# Antibody Fv variants against a DUF1330 domain-containing protein

The target was a DUF1330 domain-containing protein from Chloroflexota.

Target sequence: MPVYSISSIDVKDWEAYQKYMKLVPSVIKKFGGKYLVRGGEILSDSTSWKPKRVVILEFPTIKDMNNFRDSEDYKPVAEIRLKASESESFVVQGIN

Starting Fv, numbered sequentially along each chain: VH: QVQLVQSGAEVKKPGSSVKVSCKASGYTNSPYAISWVRQAPGQGLEYLGYIIPDYVYTNYNEKFKGRVTITADKSTSTAYMELSSLRSEDTAVYYCARSVPDPYGGGSLQVWGQGTMVTVSS VL: DVVMTQSPLSLPVTLGQPASISCRSSQSLVDVFDDTYLNWFQQRPGQSPRRLIYKGSNRDSGVPDRFSGSGSGTDFTLKISRVEAEDVGVYYCMQNFVSLPTFGQGTKLEIK

Folding the sequences together gives this model.
């Protein structure tokens, strides 16, 4: 069953974050992931926590997502993201 | 639903400066880029640069570096483009355009302002 | 800088007939997901530009389905299946993949 990672990212260093954005797509693709939302316009928002940049990733299974997260390919790319931004995220199971 | 409204037409003398404003309306929490593009009479579109107010980041076309300054006031949702040392060839319509920030540049210019005519004449 | 070259620069068309505008970039505009960073804009006489197509082939909301974008790599095409009077104007391609965005020279579409 597909899984979805839903993130709100507060970018602190845009120039560094652009490097992450250019590097991470190939790692996501390697583990079967794809973008459903990549910083798209927020069209309405009734929350109190006010999400910033929203990213939604789809992976074919939770195992695929865990393999991506824990991969040697992702580790150096993740360090760029962690230095350039602050994020909150959660993972949900899809309905297929 | 986002609209961009620009300041009115300006007539300027050579050597002076002009500052054009671009006010965004409509709700958004998400970061955005405001680009500036000009069009001389009967000519094509020329990209000047952009600002991402939330990231305090600007990037300029090298042709205009040193003469163009792009700023923003987040509290009023307004971006500004100032062009200094005006010459007759700076006569053009100046547009602002809004994009989602992307990893490669100033975005895809989804929403455009109405344009501001700047005439430089002696 | 990425150079964007449009052809033709002037395009007289009979109402109801198809039109095709070509755009070539000096380097590839395609990423690892095969997304294309090529956009098309329409500027009607006396109006601001309006985005028609983004990411090579996606129509913006409210754009008639007679407009279609295609192409990959460095060669791109905007097609209008049946030209209407309201389609008169100048059409620009623009890349947003490398450095700052750059535009083609524009193609003026006129009714014969």
């Amino acid at each position: 069953m597909p899984v979805y990672s839903i993130s709100s990212i507060d970018v602190k260093d845009w120039e560094a974050y652009q490097k992450y954005m250019k590097l991470v797509p190939s790692v996501i693709k390697k583990f079967g992931g794809k973008y459903l939302v990549r910083g798209g316009e927020i069209l309405s928002d009734s929350t109190s926590w006010k999400p910033k940049r929203v990213v939604i990733l789809e992976f074919p299974t939770i195992k695929d997502m865990n393999n991506f997260r824990d991969s040697e390919d992702y580790k150096p790319v993740a360090e760029i993201r962690l230095k350039a931004s602050e994020s909150e995220s959660f993972v949900v199971q899809g309905i297929n | 639903q986002v609209q961009l409204v620009q300041s009115g037409a300006e007539v300027k003398k050579p050597g002076s400066s002009v500052k054009v404003s671009c006010k965004a309306s409509g709700y958004t929490n998400s970061p955005y880029a405001i680009s500036w593009v000009r069009q001389a009479p009967g000519q094509g579109l020329e990209y000047l640069g952009y600002i991402i107010p939330d990231y305090v980041y600007t990037n300029y076309n090298e042709k205009f570096k040193g003469r163009v300054t792009i700023t923003a006031d987040k509290s009023t949702s307004t971006a500004y483009m100032e062009l200094s040392s005006l010459r007759s060839e700076d006569t053009a319509v100046y547009y602002c355009a809004r994009s989602v920030p992307d990893p490669y540049g100033g975005g895809s210019l989804q929403v455009w302002g109405q344009g501001t005519m700047v005439t430089v004449s002696s | 800088d990425v150079v964007m070259t449009q052809s033709p620069l002037s395009l007289p068309v009979t109402l109801g007939q198809p039109a095709s505008i070509s755009c070539r970039s000096s380097q590839s505009l395609v990423d690892v997901f095969d997304d294309t960073y090529l956009n098309w804009f329409q500027q009607r006489p006396g109006q601001s530009p309006r985005r028609l197509i983004y990411k090579g082939s996606n129509r913006d909301s409210g754009v008639p389905d007679r407009f279609s974008g295609s192409g990959s790599g460095t060669d791109f095409t905007l097609k209008i299946s049946r030209v209407e009077a309201e389609d008169v104007g100048v059409y620009y391609c623009m890349q947003n993949f490398v450095s700052l965005p750059t535009f083609g020279q524009g193609t003026k579409l006129e009714i014969k």

All structures and binding outcomes described here were predicted computationally rather than measured.

## 1. Heavy-chain Y104R

In the starting design, which served as the first parent, heavy-chain Y104 in CDR-H3 lay against target K22. With the change Y104R, predicted affinity fell, and the parent was kept. The variant could not be placed reliably on the target. An aromatic ring can rest along the hydrocarbon part of a lysine, whereas arginine may have been repelled by its charge.

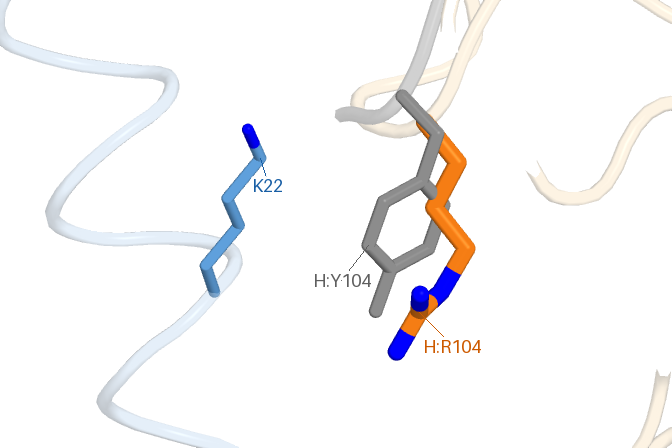
Heavy-chain Y104R beside target K22, with the old side chain in gray, the new one in orange and the target residue in blue. Dashes in these pictures mark polar contacts in a single prediction; some don't hold up in repeat predictions, and the text doesn't count them.

## 2. Heavy-chain Y55F/V100Y

Heavy-chain Y55 in CDR-H2 touched target V11 and W14, and heavy-chain V100 in CDR-H3 touched target E41. The Y55F/V100Y variant ranked worse than the parent and was dropped. Its binding geometry was uncertain. Tyrosine may have been too bulky for the space that valine filled, but the loss of the hydroxyl at position 55 could also have contributed.

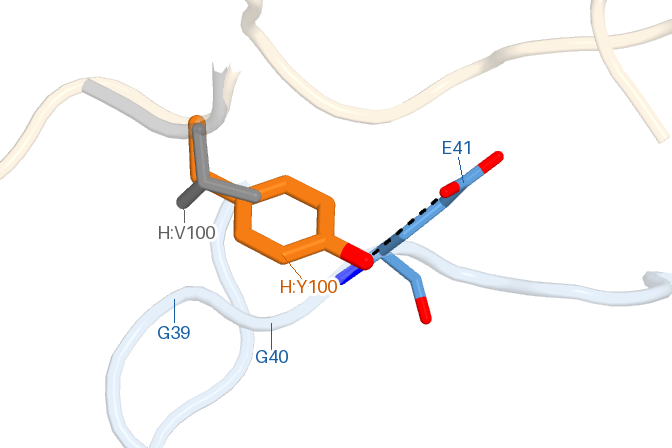
Heavy-chain V100Y with target G39, G40 and E41.

## 3. Heavy-chain N29I/P101R

Heavy-chain N29 in CDR-H1 formed a hydrogen bond to target D45 and touched K50, while heavy-chain P101 in CDR-H3 rested on target W14. Predicted affinity decreased sharply with N29I/P101R, so the parent stood. No dependable arrangement of the complex emerged. Isoleucine cannot make the asparagine's side-chain hydrogen bond, and arginine replaces a compact, rigid ring with a long charged chain. Either change could have been responsible.

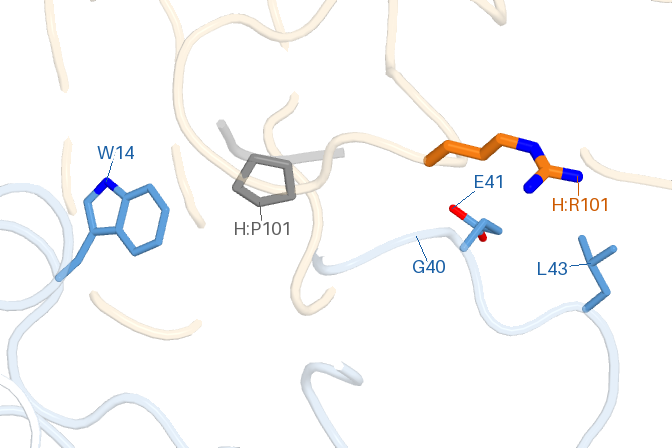
Heavy-chain P101R, overlaid on the parent's pose, with target W14, G40, E41 and L43.

## 4. Heavy-chain S30N/Y55F

Heavy-chain S30 in CDR-H1 touched target I42 and hydrogen-bonded to its backbone. S30N was combined with heavy-chain Y55F, at the position contacting target V11 and W14. This variant ranked far worse and was discarded. Its position on the target was unresolved, but asparagine may have been too long to preserve serine's close approach to the backbone. Y55F was shared with variant 2 and was never tested alone, so its own cost remained unknown.

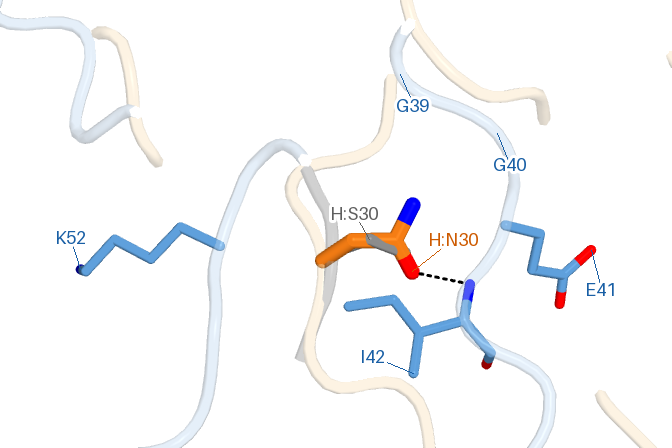
Heavy-chain S30N with target G39, G40, E41, I42 and K52.

## 5. Heavy-chain D54Y

Heavy-chain D54 in CDR-H2 had no consistent contact with the target. Predicted affinity rose when it was changed to tyrosine, and this variant became the parent. Y54 lay against target K52. Contacts also appeared between heavy-chain Y57 and target E15, and between light-chain F33 and target K34. The ring probably offered the lysine a surface that the short aspartate could not, and removing a negative charge near target D10 may have helped.

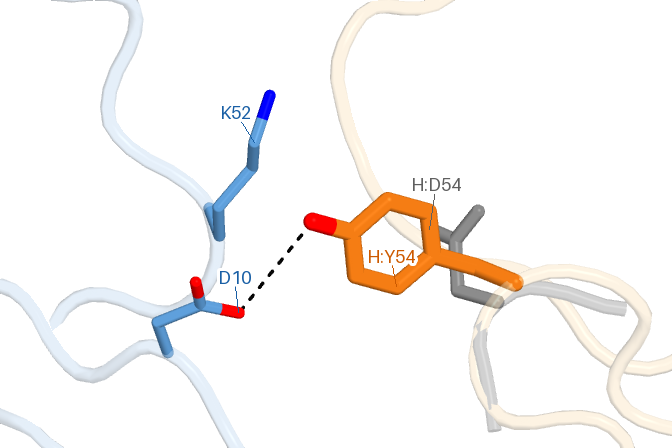
Heavy-chain D54Y with target D10 and K52.

## 6. Heavy-chain P103G / light-chain F33L

Heavy-chain P103 in CDR-H3 touched target M21, and light-chain F33 in CDR-L1 sat among target P25, I28, K29, K34 and Y35. Changing them to glycine and leucine, respectively, caused a large fall in predicted affinity, and the parent was retained.

G103 made a backbone hydrogen bond to target Q18, L33 reached only target P25 and Y35, and heavy-chain Y57 lost target E15. Leucine appeared too small to fill the phenylalanine's site. This was a plausible source of the loss, although the changes were not separated.

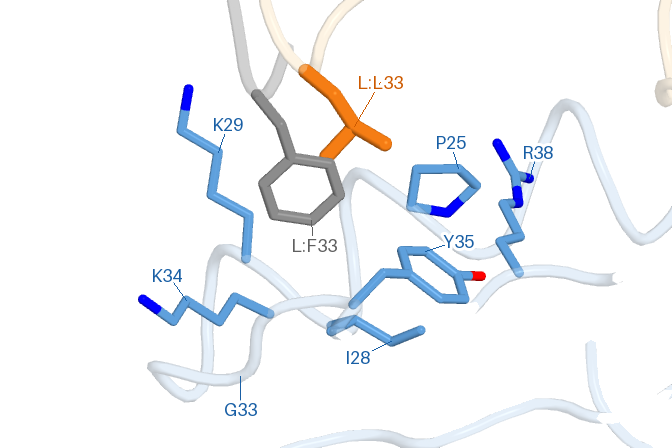
Light-chain F33L with surrounding target residues, including P25, I28, K29, K34 and Y35.

## 7. Heavy-chain P103L / light-chain S99D

Heavy-chain P103, against target M21, was changed to leucine, and light-chain S99 in CDR-L3, which had no persistent target contact, to aspartate. The variant ranked better, and both changes were carried forward. L103 kept the contact with M21 and also reached target R38, while D99 found no stable partner. The gain may have come from leucine's reach, from release of proline's backbone constraint, or from added negative charge near a basic part of the target.

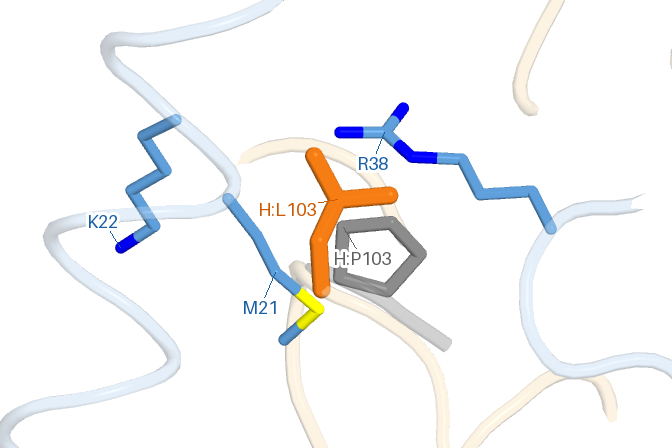
Heavy-chain P103L with target M21, K22 and R38.

## 8. Heavy-chain Y57W/R98P

Heavy-chain Y57 in CDR-H2 contacted target W14 and E15, and heavy-chain R98, at the base of CDR-H3, formed a salt bridge with target E41. With Y57W/R98P, predicted affinity fell steeply, and neither change was kept.

W57 touched the same residues as tyrosine had, but P98 no longer engaged the target. Heavy-chain V100 gained a contact with target G40. Loss of the salt bridge or distortion of the loop by proline seemed the likelier cause, though a penalty from the larger ring could not be excluded.

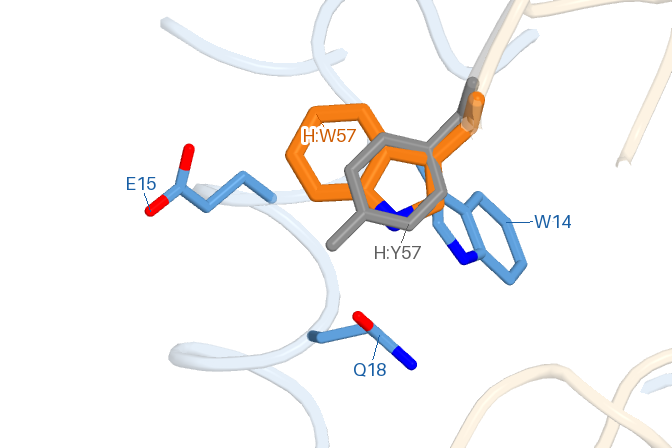
Heavy-chain Y57W with target W14, E15 and Q18.

## 9. Heavy-chain D102K

Heavy-chain D102 in CDR-H3 only grazed target W14 and M21. The charge reversal D102K ranked far worse than the parent and was rejected. Lysine made the same marginal contacts, which left the result unexplained. Aspartate may have supported the loop's shape or complemented basic target residues in the wider neighborhood.

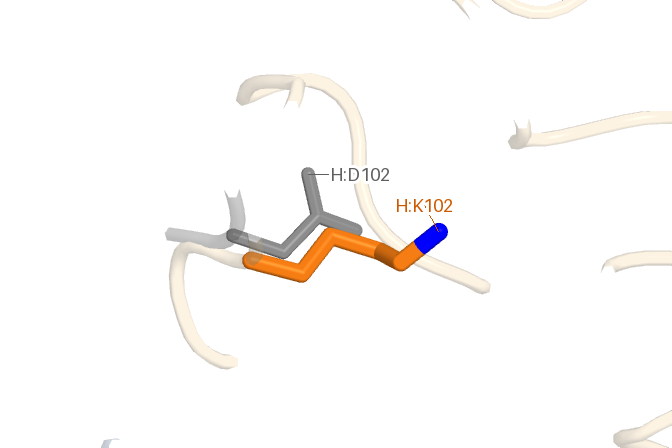
Heavy-chain D102K, with no target residue near enough to be shown.

## 10. Heavy-chain Y50R/Y54F

In CDR-H2 of the parent, heavy-chain Y50 lightly brushed target W14 and Q18, while heavy-chain Y54 lay against target K52 and hydrogen-bonded to D10. Y50R/Y54F produced a large decrease in predicted affinity and was not retained.

R50 kept only a faint contact with Q18, and F54 held neither of the tyrosine's partners. Heavy-chain P31, L103 and Y104 also lost their contacts with target K52, R38 and K22, respectively. The hydroxyl may have anchored the ring at position 54, and arginine may have been poorly accommodated at position 50, but their shares could not be distinguished.

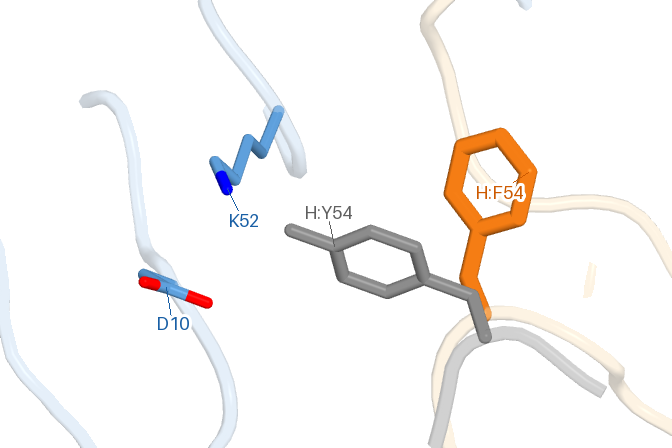
Heavy-chain Y54F with target D10 and K52.

## 11. Heavy-chain G107Q

Heavy-chain G107 in CDR-H3 made no lasting contact with the target. Predicted affinity was essentially unchanged by G107Q, and the parent remained in place. Glutamine likewise did not engage the target. Elsewhere, light-chain V32 gained a contact with target K29, and heavy-chain L103 lost one with target M21. Position 107 apparently had room for a side chain but little to gain from this one.

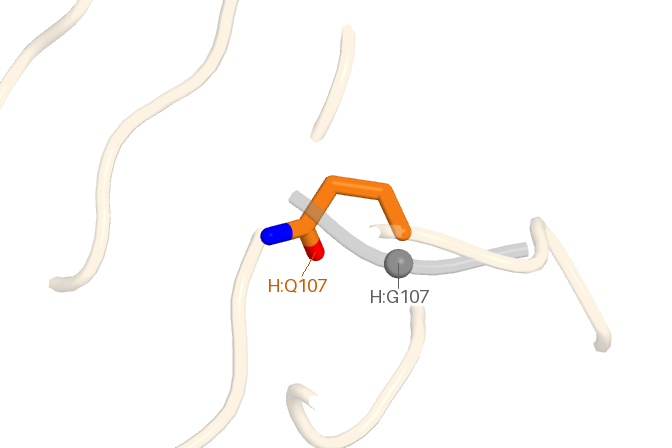
Heavy-chain G107Q, with no target residue within drawing range.

## 12. Heavy-chain Y57D

Heavy-chain Y57, resting against target W14 and E15, was changed to aspartate. The variant ranked far worse and was set aside. No reliable bound structure was obtained. The change probably removed an aromatic surface from W14 while placing a negative charge beside the acidic E15.

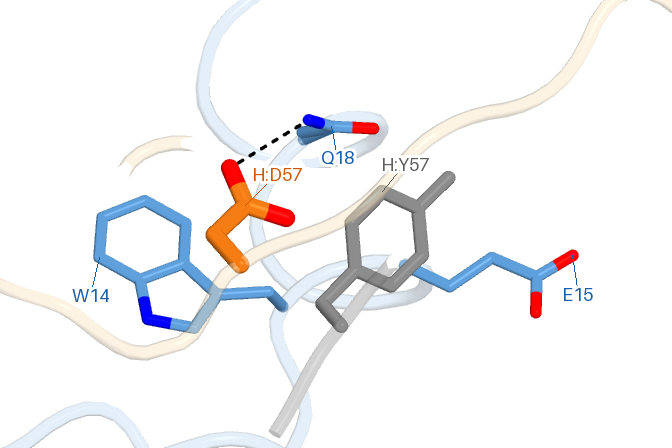
Heavy-chain Y57D with target W14, E15 and Q18.

## 13. Heavy-chain L103G / light-chain V98E

Heavy-chain L103 touched target M21 and R38, whereas light-chain V98 in CDR-L3 had no regular partner on the target. Predicted affinity increased with L103G/V98E, making this variant the new parent.

E98 formed a salt bridge with target K22, and G103 only skimmed target W14 and M21. Heavy-chain Y50 now lay against W14 and hydrogen-bonded to it, and heavy-chain P101 gained a backbone hydrogen bond to target R53. The salt bridge plausibly helped, and glycine may have let the loop settle differently, but neither change was isolated. Glycine's acceptance here also pointed toward light-chain F33L as the problem in variant 6, although the backgrounds differed.

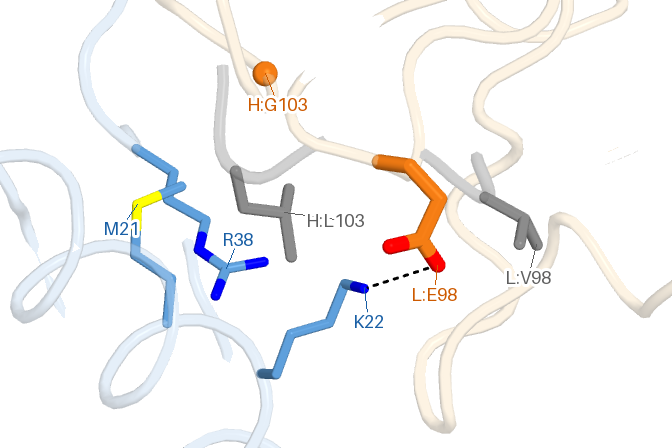
Heavy-chain L103G and light-chain V98E with target M21, K22 and R38.

## 14. Heavy-chain P31Q

Heavy-chain P31 in CDR-H1 contacted target K52. On changing it to glutamine, predicted affinity fell sharply, and the parent was kept. Q31 still touched K52, and heavy-chain Y32 gained target E41, but heavy-chain N29 lost target I42, S44 and D45. Proline therefore probably mattered for holding CDR-H1 in a shape that presented N29 to the target.

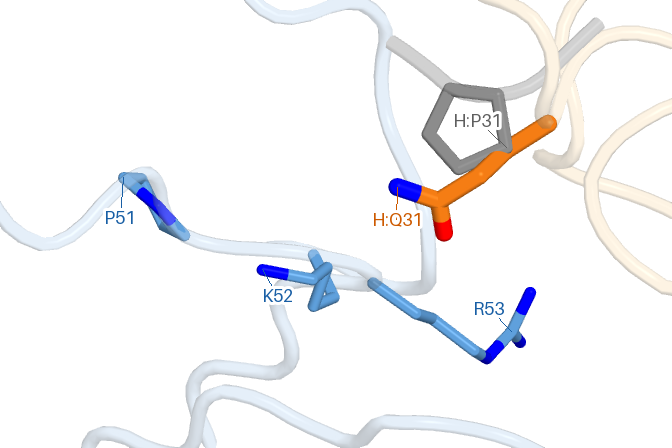
Heavy-chain P31Q with target P51, K52 and R53.

## 15. Heavy-chain G103A/Y104W

Heavy-chain G103 made glancing contact with target W14 and M21. Its neighbor Y104 lay across target Q18, M21 and K22 and hydrogen-bonded to the M21 backbone. G103A/Y104W ranked worse than the parent and was not adopted.

A103 only brushed M21, while W104 kept M21 and K22 but lost Q18 and the hydrogen bond. Heavy-chain N29 also lost target S44 and D45, and heavy-chain Y50 lost its hydrogen bond to W14. Tryptophan probably fitted the helix less well than tyrosine, though the added methyl at position 103 may also have shifted the loop.

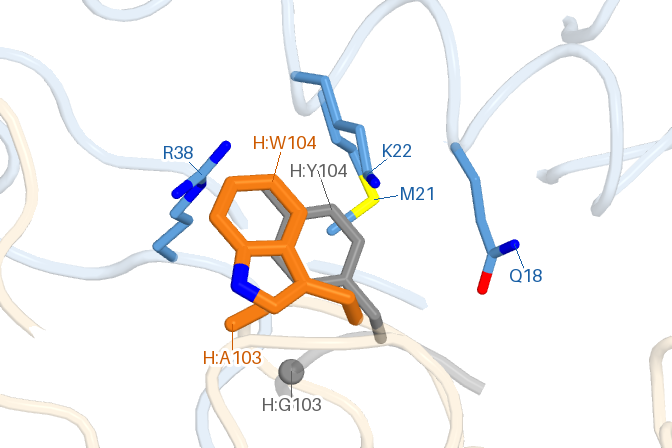
Heavy-chain G103A/Y104W with target Q18, M21, K22 and R38.

## Final design

Variant 13 was the best overall and ranked far better than the starting design, with a confidently predicted interface. Its net changes were heavy-chain D54Y/P103G and light-chain V98E/S99D.

Final sequence: VH: QVQLVQSGAEVKKPGSSVKVSCKASGYTNSPYAISWVRQAPGQGLEYLGYIIPYYVYTNYNEKFKGRVTITADKSTSTAYMELSSLRSEDTAVYYCARSVPDGYGGGSLQVWGQGTMVTVSS VL: DVVMTQSPLSLPVTLGQPASISCRSSQSLVDVFDDTYLNWFQQRPGQSPRRLIYKGSNRDSGVPDRFSGSGSGTDFTLKISRVEAEDVGVYYCMQNFEDLPTFGQGTKLEIK

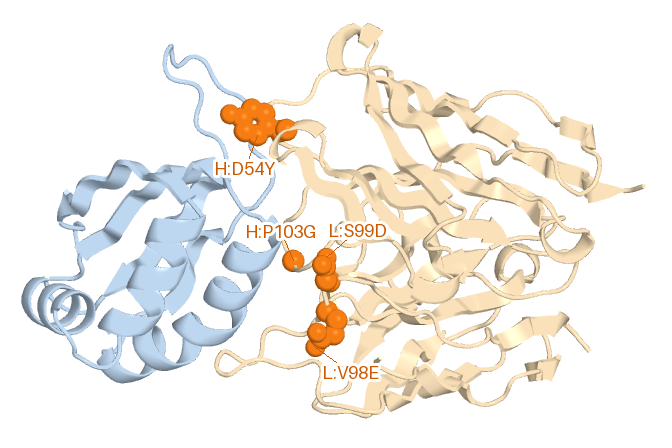
The final complex, with the target in pale blue, the binder in pale orange and side chains that differ from the starting design as orange spheres.

## What the predictions favored

The predictions favored an aromatic and nonpolar surround for target W14, supplied by heavy-chain Y50, I52, Y55, Y57 and P101. Tyrosine was also preferred at heavy-chain position 54, against target K52, and at position 104, against target Q18, M21 and K22. In CDR-H1, the small polar heavy-chain N29 and S30 followed the target from E41 to D45, probably positioned by P31, with the compact heavy-chain V100 also meeting E41.

The favored light chain placed a large aromatic residue, F33, among target P25, I28, K29 and Y35, with light-chain V32 alongside. Acidic side chains suited the adjoining basic and polar surface. In the final model, light-chain D31 and E98 formed salt bridges with target R38 and K22, respectively, and light-chain D99 hydrogen-bonded to target Q18.

Single changes argued against aspartate at heavy-chain positions 54 and 57, positive charge at 102 and 104, and glutamine in place of P31. Paired changes suggested, less firmly, avoiding a smaller residue at light-chain position 33 and, in the heavy chain, extra bulk at 30 or 100, arginine at 50 or 101, and proline in place of R98. Heavy-chain position 103 accepted quite different residues depending on the accompanying changes, and position 107 tolerated glutamine without predicted benefit.